# Changing an antibody's interface with PSPTO_4820

The binder, an antibody Fv, covers a surface of strands, helices and loops on the UPF0250 protein PSPTO_4820 from Pseudomonas syringae pv. tomato. This surface mixes hydrophobic, polar and charged side chains.

Target sequence: MTDTDIKSHKIEFPCVDYPIKVIGDTSAGFTAAVMEVLEKHAQVDAKTLAERQSSNGKYTTVQLHIIATSEDQLRDINSALRATGFVHMVL

Starting binder: VH: QVQLVQSGAEVKKPGSSVKVSCKASGYTFTSYDLSWVRQAPGQGLEWIGGIQVHIGYANYNAKFQGRVTITVDKSTTTAYMELSSLRSEDTAVYFCARLYFEEEYFFHDVWGQGTTVTVSS VL: DIQMTQSPSSLSASVGDRVTITCKASQSIYDDLAWYQQKPGKAPKFLIYAASILGSGVPDRFSGSGSGTDFTLTISSLQPEDFATYFCQQFRSLPYTFGQGTKLEIK

Co-folded model of the target and the binder:
Amino acid sequence: MTDTDIKSHKIEFPCVDYPIKVIGDTSAGFTAAVMEVLEKHAQVDAKTLAERQSSNGKYTTVQLHIIATSEDQLRDINSALRATGFVHMVL
Amino acid sequence: QVQLVQSGAEVKKPGSSVKVSCKASGYTFTSYDLSWVRQAPGQGLEWIGGIQVHIGYANYNAKFQGRVTITVDKSTTTAYMELSSLRSEDTAVYFCARLYFEEEYFFHDVWGQGTTVTVSS
Amino acid sequence: DIQMTQSPSSLSASVGDRVTITCKASQSIYDDLAWYQQKPGKAPKFLIYAASILGSGVPDRFSGSGSGTDFTLTISSLQPEDFATYFCQQFRSLPYTFGQGTKLEIK
Repeated sequence: MTDTDIKSHKIEFPCVDYPIKVIGDTSAGFTAAVMEVLEKHAQVDAKTLAERQSSNGKYTTVQLHIIATSEDQLRDINSALRATGFVHMVL
Repeated sequence: QVQLVQSGAEVKKPGSSVKVSCKASGYTFTSYDLSWVRQAPGQGLEWIGGIQVHIGYANYNAKFQGRVTITVDKSTTTAYMELSSLRSEDTAVYFCARLYFEEEYFFHDVWGQGTTVTVSS
Repeated sequence: DIQMTQSPSSLSASVGDRVTITCKASQSIYDDLAWYQQKPGKAPKFLIYAASILGSGVPDRFSGSGSGTDFTLTISSLQPEDFATYFCQQFRSLPYTFGQGTKLEIK
């Protein structure tokens, strides 16, 4: 089941392999700030961590898999990520 | 074809609430965010808020925080915007719009037809 | 909030004219800007994203340019169906604010 397929259907919890993508301004410490938030709210699979920059370098994307336990948890993660001030989008 | 079809016009008294619906069809509802935008008579467009459909996470313009609630019903592919404590200055056409994301860029590619809300005594 | 200011507020022009509409952001928005066309009684219609990329099916007489704070929408040879109000919208940060609009009228 692809990342798109998972998010296109009703999420069954717990989802042990939930893909999350965080896009923010390219800066020193962006990835660390994202990881700090995720580790507070979920069990993260650090081996799945990937980073890339947009073609013009203005954004960095951090993606990884977490164990998702509820929609409330995912909403709390979204809120905490946006509260950092670095985040442009959470997918 | 991608469509957003909104509920019909509303006439409301000051102090009441209105709930506008936006039925999506022709695409995977949970794959896109959805925004609410209003336009007072003869005025410009004002972003009210939006919702990340797949998890029900809403963001609001601070101007409306505390008076607006945006929700979705995934089973009926319908989004809702509820505005409370209505005043005459809330008289406007209310639009829903799909938020498309392409290569780190956002835009509203598809719009509902609009719902006229009139607040008068 | 990022304020978007359009110029002019209204403009009269003839069919065949070249028309330029500007949009200015109160702080840098990079190229996170879209343009829309709205006719009376209708919903806005998407034209341009990323300041300069035309939407599918948008006539090539429309073009957009700019980055940072200053942006332009140009219609190279005005057609009768182009008489409308045009809006910019920024997507750099919440809330995703619009310009106040530019009404393009027939002369």

All structures and binding outcomes here are computed, not measured. Binder residues are marked heavy or light, and numbering runs sequentially along each chain, without an antibody numbering scheme. Each variant is compared with its parent, the best design so far.

## 1. Heavy F106I

Problem: True or false: heavy F106I weakens binding.

Solution: False, binding is predicted to strengthen. In CDR-H3, phenylalanine lies against target H88 and M89, whereas isoleucine keeps only M89. Light D32 gains packing against target Y59, and heavy E104 loses its salt bridge to target R52. A smaller, branched hydrophobe may fit these strand residues more comfortably. This variant becomes the parent.

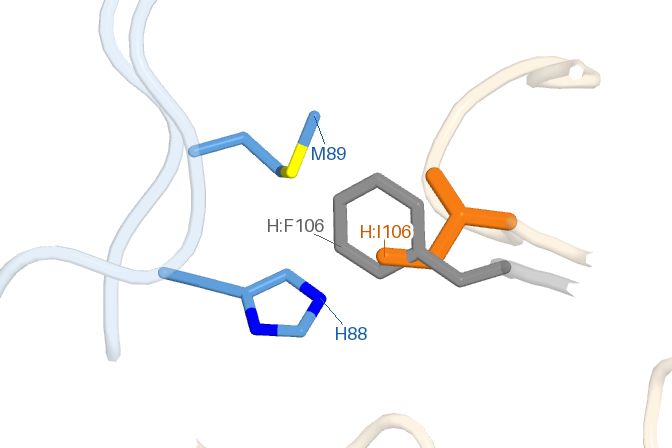
Heavy F106I beside target H88 and M89, with the old side chain gray, the new one orange and target residues blue. Throughout, dashed lines are the polar contacts of just the one model drawn; a bond that most other predictions lack is treated as absent in the text.

## 2. Light L94Q

Problem: Should I expect light L94Q to leave binding intact, or alter it?

Solution: Expect it to stay intact. Leucine and glutamine at this CDR-L3 position both just graze target R82, so added polarity alone seems to offer little. The parent stays.

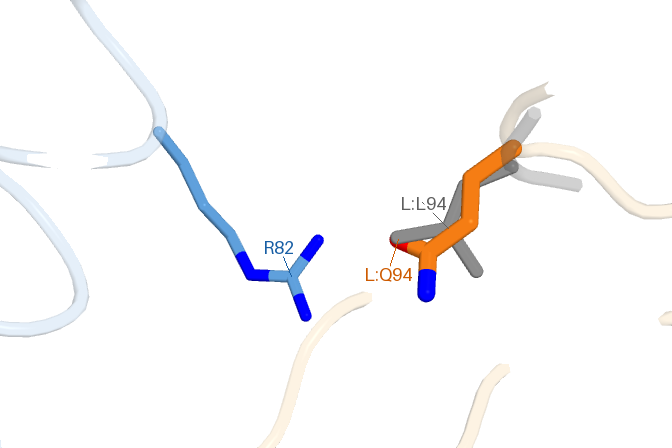
Light L94Q near target R82.

## 3. Heavy H54N

Problem: Suppose someone swaps in heavy H54N. Is that an upgrade?

Solution: No, the prediction is more of a wash. In CDR-H2, histidine rests against target K7 and hydrogen-bonds to target Y18. Asparagine keeps the bond but loses the packing, suggesting that the ring is dispensable. The change is not kept.

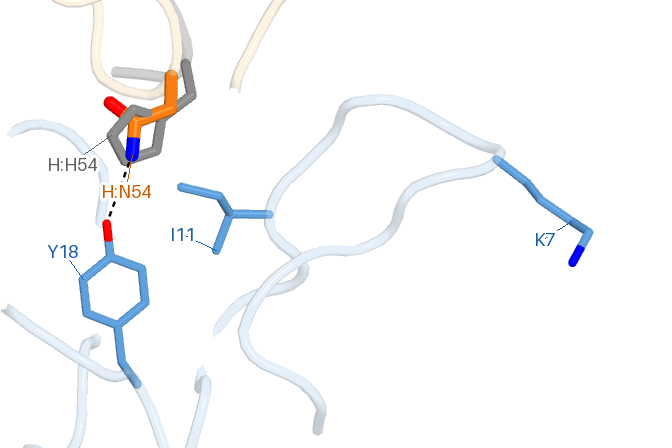
Heavy H54N with target K7, I11 and Y18.

## 4. Heavy G56S and F101Y

Problem: Thinking about heavy G56S with F101Y. Worth it?

Solution: Not for binding, where no real shift is expected. Heavy position 56 in CDR-H2 only brushes target R75, before and after. Either ring at heavy 101 in CDR-H3 lies against target L91, so the added hydroxyls bring neither position a new partner. The parent stays.

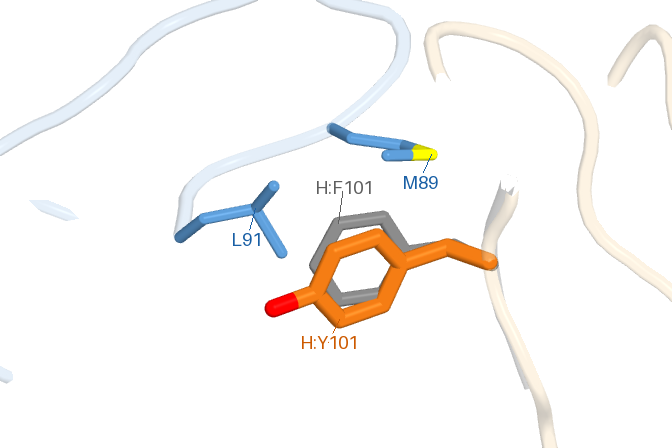
Heavy F101Y with target M89 and L91.

## 5. Heavy H54D and N59Y

Problem: Rate heavy H54D with N59Y for its effect on binding.

Solution: Harmful, by prediction. Aspartate keeps the hydrogen bond to target Y18 and loses packing on target K7, as asparagine does harmlessly in variant 3. Heavy 59, also in CDR-H2, still only skims target R82. The new charge or the bulkier tyrosine could be responsible, but the contacts do not say which. Neither is kept.

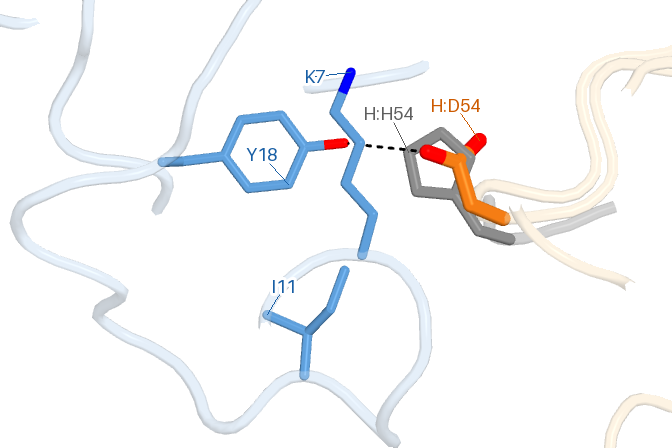
Heavy H54D with target K7, I11 and Y18.

## 6. Heavy Y105W and light F91Y

Problem: True or false: heavy Y105W with light F91Y weakens binding.

Solution: False; modelled binding barely shifts. In CDR-H3, tyrosine grazes target N56 and K58, while the larger tryptophan settles against K58. Light 91 in CDR-L3 remains at the fringe of target H88. Light D32 loses its packing on target Y59, which may offset any gain. The parent stays.

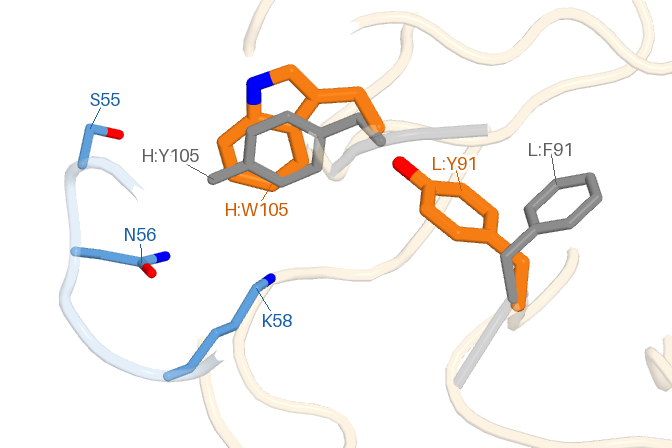
Heavy Y105W and light F91Y, with target S55, N56 and K58.

## 7. Heavy S31D and Q52K

Problem: Should I expect heavy S31D with Q52K to preserve binding, or alter it?

Solution: Preserve it, according to the prediction. In CDR-H1, serine brushes target K7 and S8, while aspartate finds no steady partner. In CDR-H2, lysine hydrogen-bonds to the backbone of target V90 just as glutamine does, so either donor appears to serve. Neither change is kept.

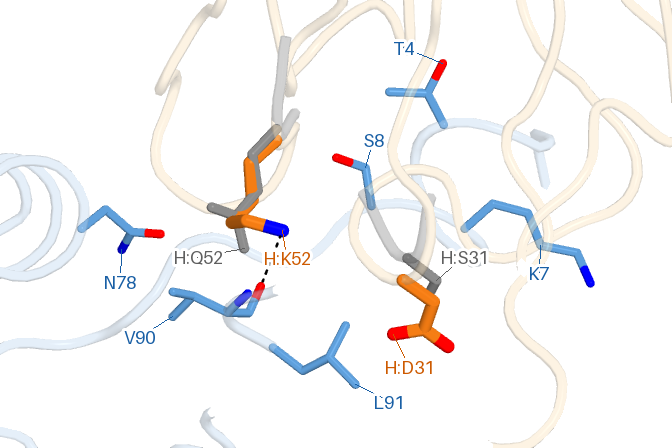
Heavy Q52K and S31D with target K7, S8, N78 and V90.

## 8. Heavy H54F

Problem: Suppose heavy H54F goes in. Is that an upgrade for binding?

Solution: No, computed binding is about level. Phenylalanine extends the packing from target K7 to I11 and Y18, but cannot make histidine's hydrogen bond to Y18. The wider nonpolar contact may simply compensate for that loss. The parent stays.

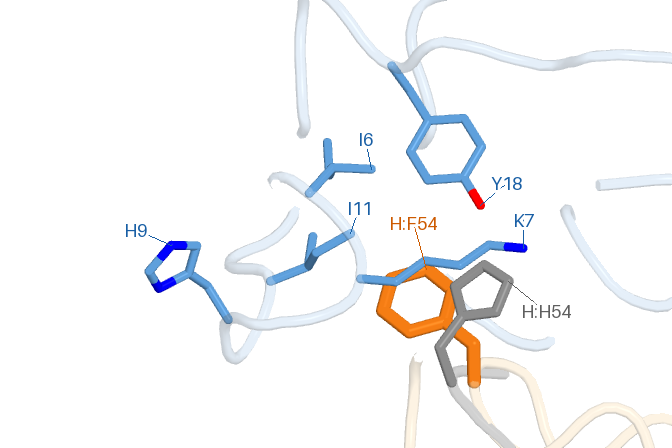
Heavy H54F among target K7, I11 and Y18.

## 9. Heavy H54Y

Problem: Thinking about heavy H54Y. Worth it?

Solution: Not for binding; no change is expected. Tyrosine also lies against target K7, I11 and Y18, and despite its hydroxyl it does not retain histidine's hydrogen bond. The site seems to accept several rings without preference. The parent stays.

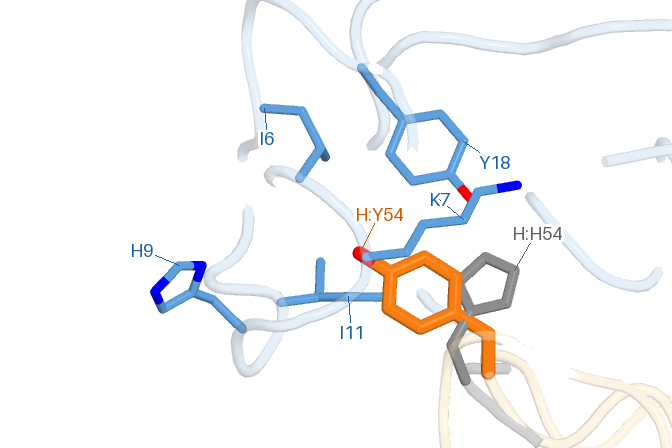
Heavy H54Y among target K7, I11 and Y18.

## 10. Heavy T30L

Problem: Rate heavy T30L as a modification to binding.

Solution: Neutral, the model suggests. This CDR-H1 threonine hydrogen-bonds to the backbone of target K7. Leucine has no hydroxyl and instead lies along target S8, H9 and K10. With contacts also gained and lost elsewhere, the trade appears even, and the change is not kept.

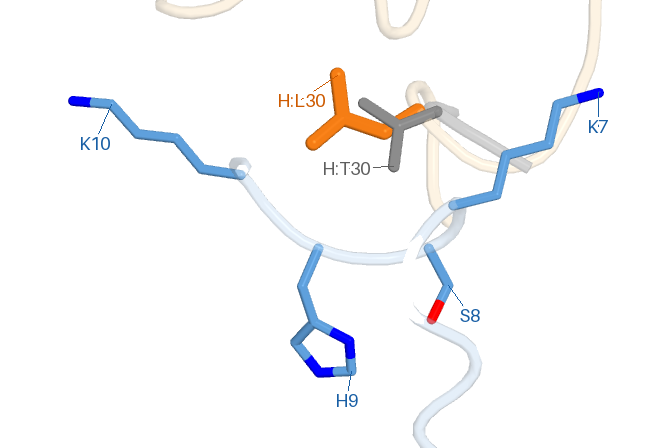
Heavy T30L beside target K7, S8, H9 and K10.

## 11. Heavy Y57F

Problem: True or false: heavy Y57F weakens binding.

Solution: True, predicted binding becomes weaker. Both CDR-H2 rings cover target R75, N78, S79 and R82, so the local contacts do not explain the drop. The hydroxyl plausibly suits this polar helix face. Elsewhere, heavy Q52 loses its bond to the target V90 backbone and heavy I106 leaves target M89, although other contacts form. Tyrosine stays.

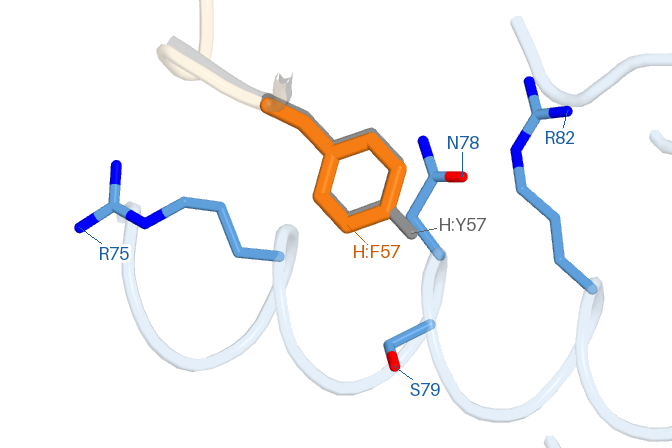
Heavy Y57F against target R75, N78, S79 and R82.

## 12. Light R92Y

Problem: Should I expect light R92Y to leave binding intact, or alter it?

Solution: Expect it to stay intact. The CDR-L3 arginine forms a salt bridge with target D25. Tyrosine gives that up, leans on target Y59 and makes a backbone hydrogen bond to target H88, apparently a fair exchange. The parent stays.

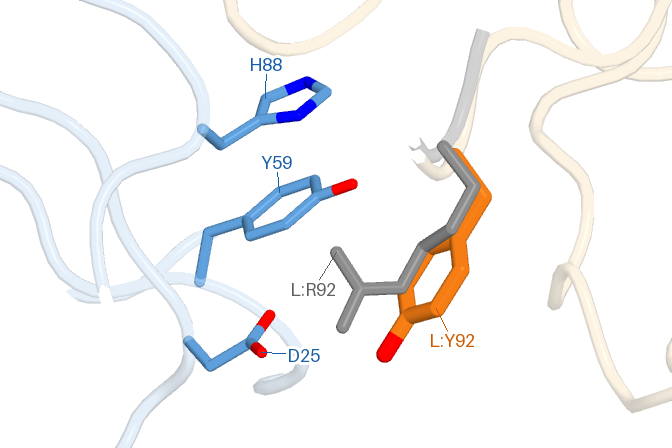
Light R92Y with target D25, Y59 and H88.

## 13. Heavy N59T

Problem: Suppose someone swaps in heavy N59T. Is that an upgrade?

Solution: Yes, a slight predicted upgrade. Asparagine and threonine both make only glancing contact with target R82, and nothing shifts elsewhere, so the contacts leave the gain unexplained. This variant becomes the parent, adding heavy N59T to F106I.

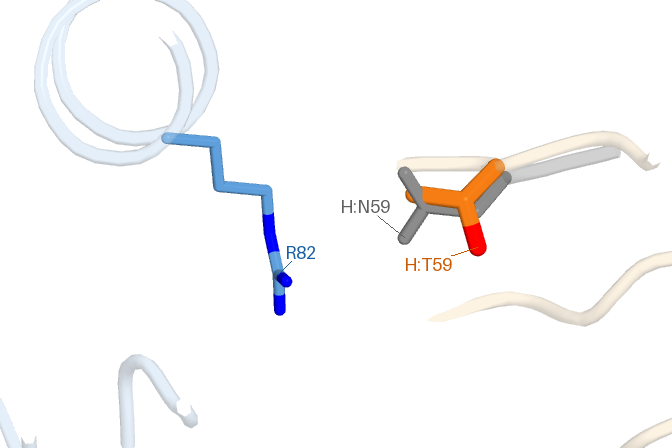
Heavy N59T near target R82.

## 14. Heavy E104M

Problem: Thinking about heavy E104M. Worth it?

Solution: Probably not; binding is predicted to fall sharply. The CDR-H3 glutamate sits against target S54 and Y59. Methionine keeps both and adds target I23, but carries no charge. With target R52 and K58 nearby, the likely cost is lost electrostatic attraction, which extra packing does not replace. Glutamate stays.

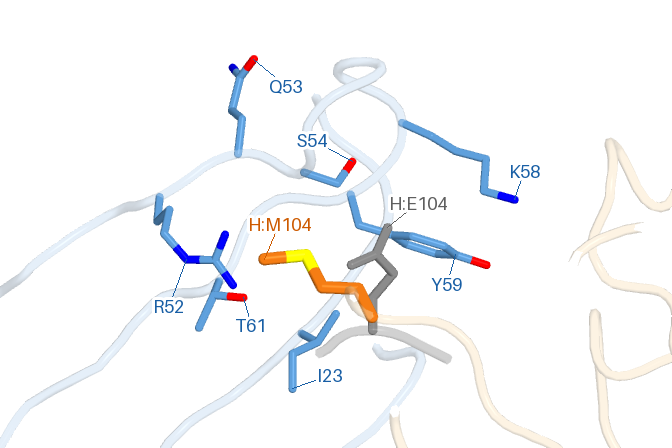
Heavy E104M among target I23, R52, S54, K58 and Y59.

## 15. Heavy G56S and light L94E

Problem: Rate heavy G56S with light L94E for its effect on binding.

Solution: Slightly beneficial, by prediction. Where leucine only grazes target R82, glutamate forms a salt bridge with it. Heavy 56 still just brushes target R75. Since uncharged glutamine makes no difference in variant 2, the charge is a plausible cause, though neither change is tested alone. Both pass into the new parent.

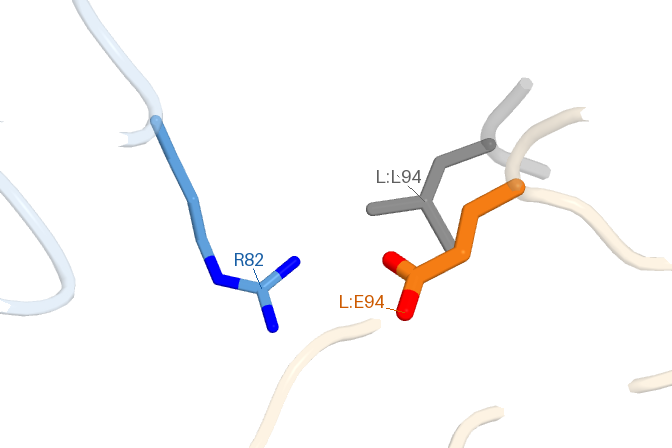
Light L94E near target R82.

## 16. Heavy F101Y and light F91Q

Problem: True or false: heavy F101Y with light F91Q weakens binding.

Solution: False, modelled binding becomes slightly stronger. Tyrosine at heavy 101 covers target M89 as well as L91, where phenylalanine meets only L91. Light 91 hardly reaches target H88 with either side chain. Heavy F101Y also appears in the neutral variant 4, so the gain may depend on its companion or the newer parent. Both changes are carried forward.

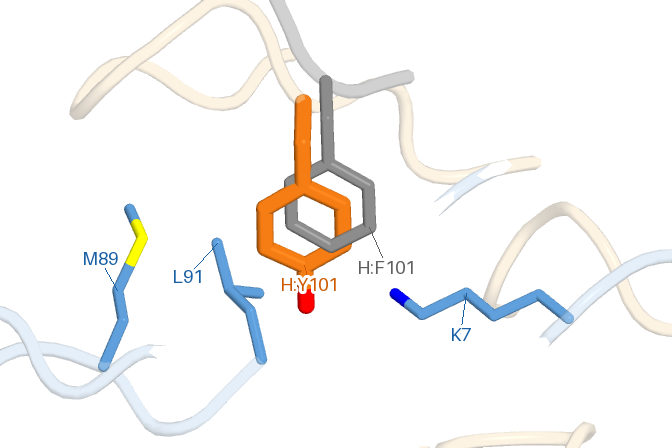
Heavy F101Y with target K7, M89 and L91.

## 17. Heavy H54F and light Y96S

Problem: Should I expect heavy H54F with light Y96S to preserve binding, or alter it?

Solution: Preserve it, the model suggests. In this parent, histidine rests on target K7 and I11, and phenylalanine adds target I6 and Y18. Light 96 in CDR-L3 has no lasting target contact either way. As in variant 8, broader packing brings no evident benefit. The parent stays.

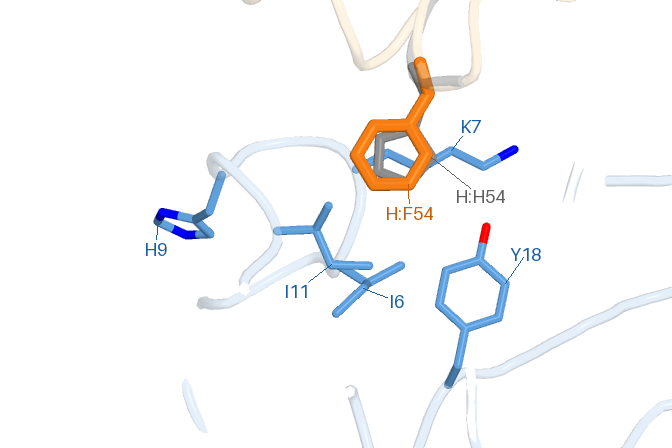
Heavy H54F among target I6, K7, I11 and Y18.

## The resulting design

The best design is variant 16, carrying heavy G56S, N59T, F101Y and F106I with light F91Q and L94E. It is predicted to bind far better than the starting binder, and its interface is modelled with confidence.

Final binder: VH: QVQLVQSGAEVKKPGSSVKVSCKASGYTFTSYDLSWVRQAPGQGLEWIGGIQVHISYATYNAKFQGRVTITVDKSTTTAYMELSSLRSEDTAVYFCARLYYEEEYIFHDVWGQGTTVTVSS VL: DIQMTQSPSSLSASVGDRVTITCKASQSIYDDLAWYQQKPGKAPKFLIYAASILGSGVPDRFSGSGSGTDFTLTISSLQPEDFATYFCQQQRSEPYTFGQGTKLEIK

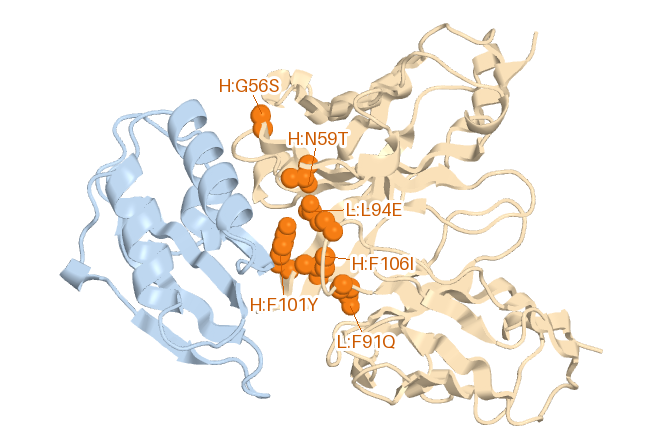
The whole final complex, with the target pale blue, the binder pale orange and side chains that differ from the start as orange spheres.

## What this target wants from a binder

Over target M89 and L91, the predictions favor hydrophobic packing, with isoleucine preferred to phenylalanine at heavy 106 and an aromatic ring at heavy 101. Against the polar target helix from R75 to R82, they favor tyrosine at heavy 57, with a slight preference for threonine at heavy 59.

They also favor acidic side chains facing the target's basic ones. Heavy E104 lies near target R52 and K58. In the final model, salt bridges join heavy E103 to target R52, light D31 and D32 to target K58, and light E94 to target R82.

The predictions argue against trading the charge of heavy E104 for a hydrophobe, removing the hydroxyl of heavy Y57, or combining heavy H54D with N59Y. Heavy 30, heavy 54 and light 92 tolerate other side chains, but added packing there brings no predicted gain.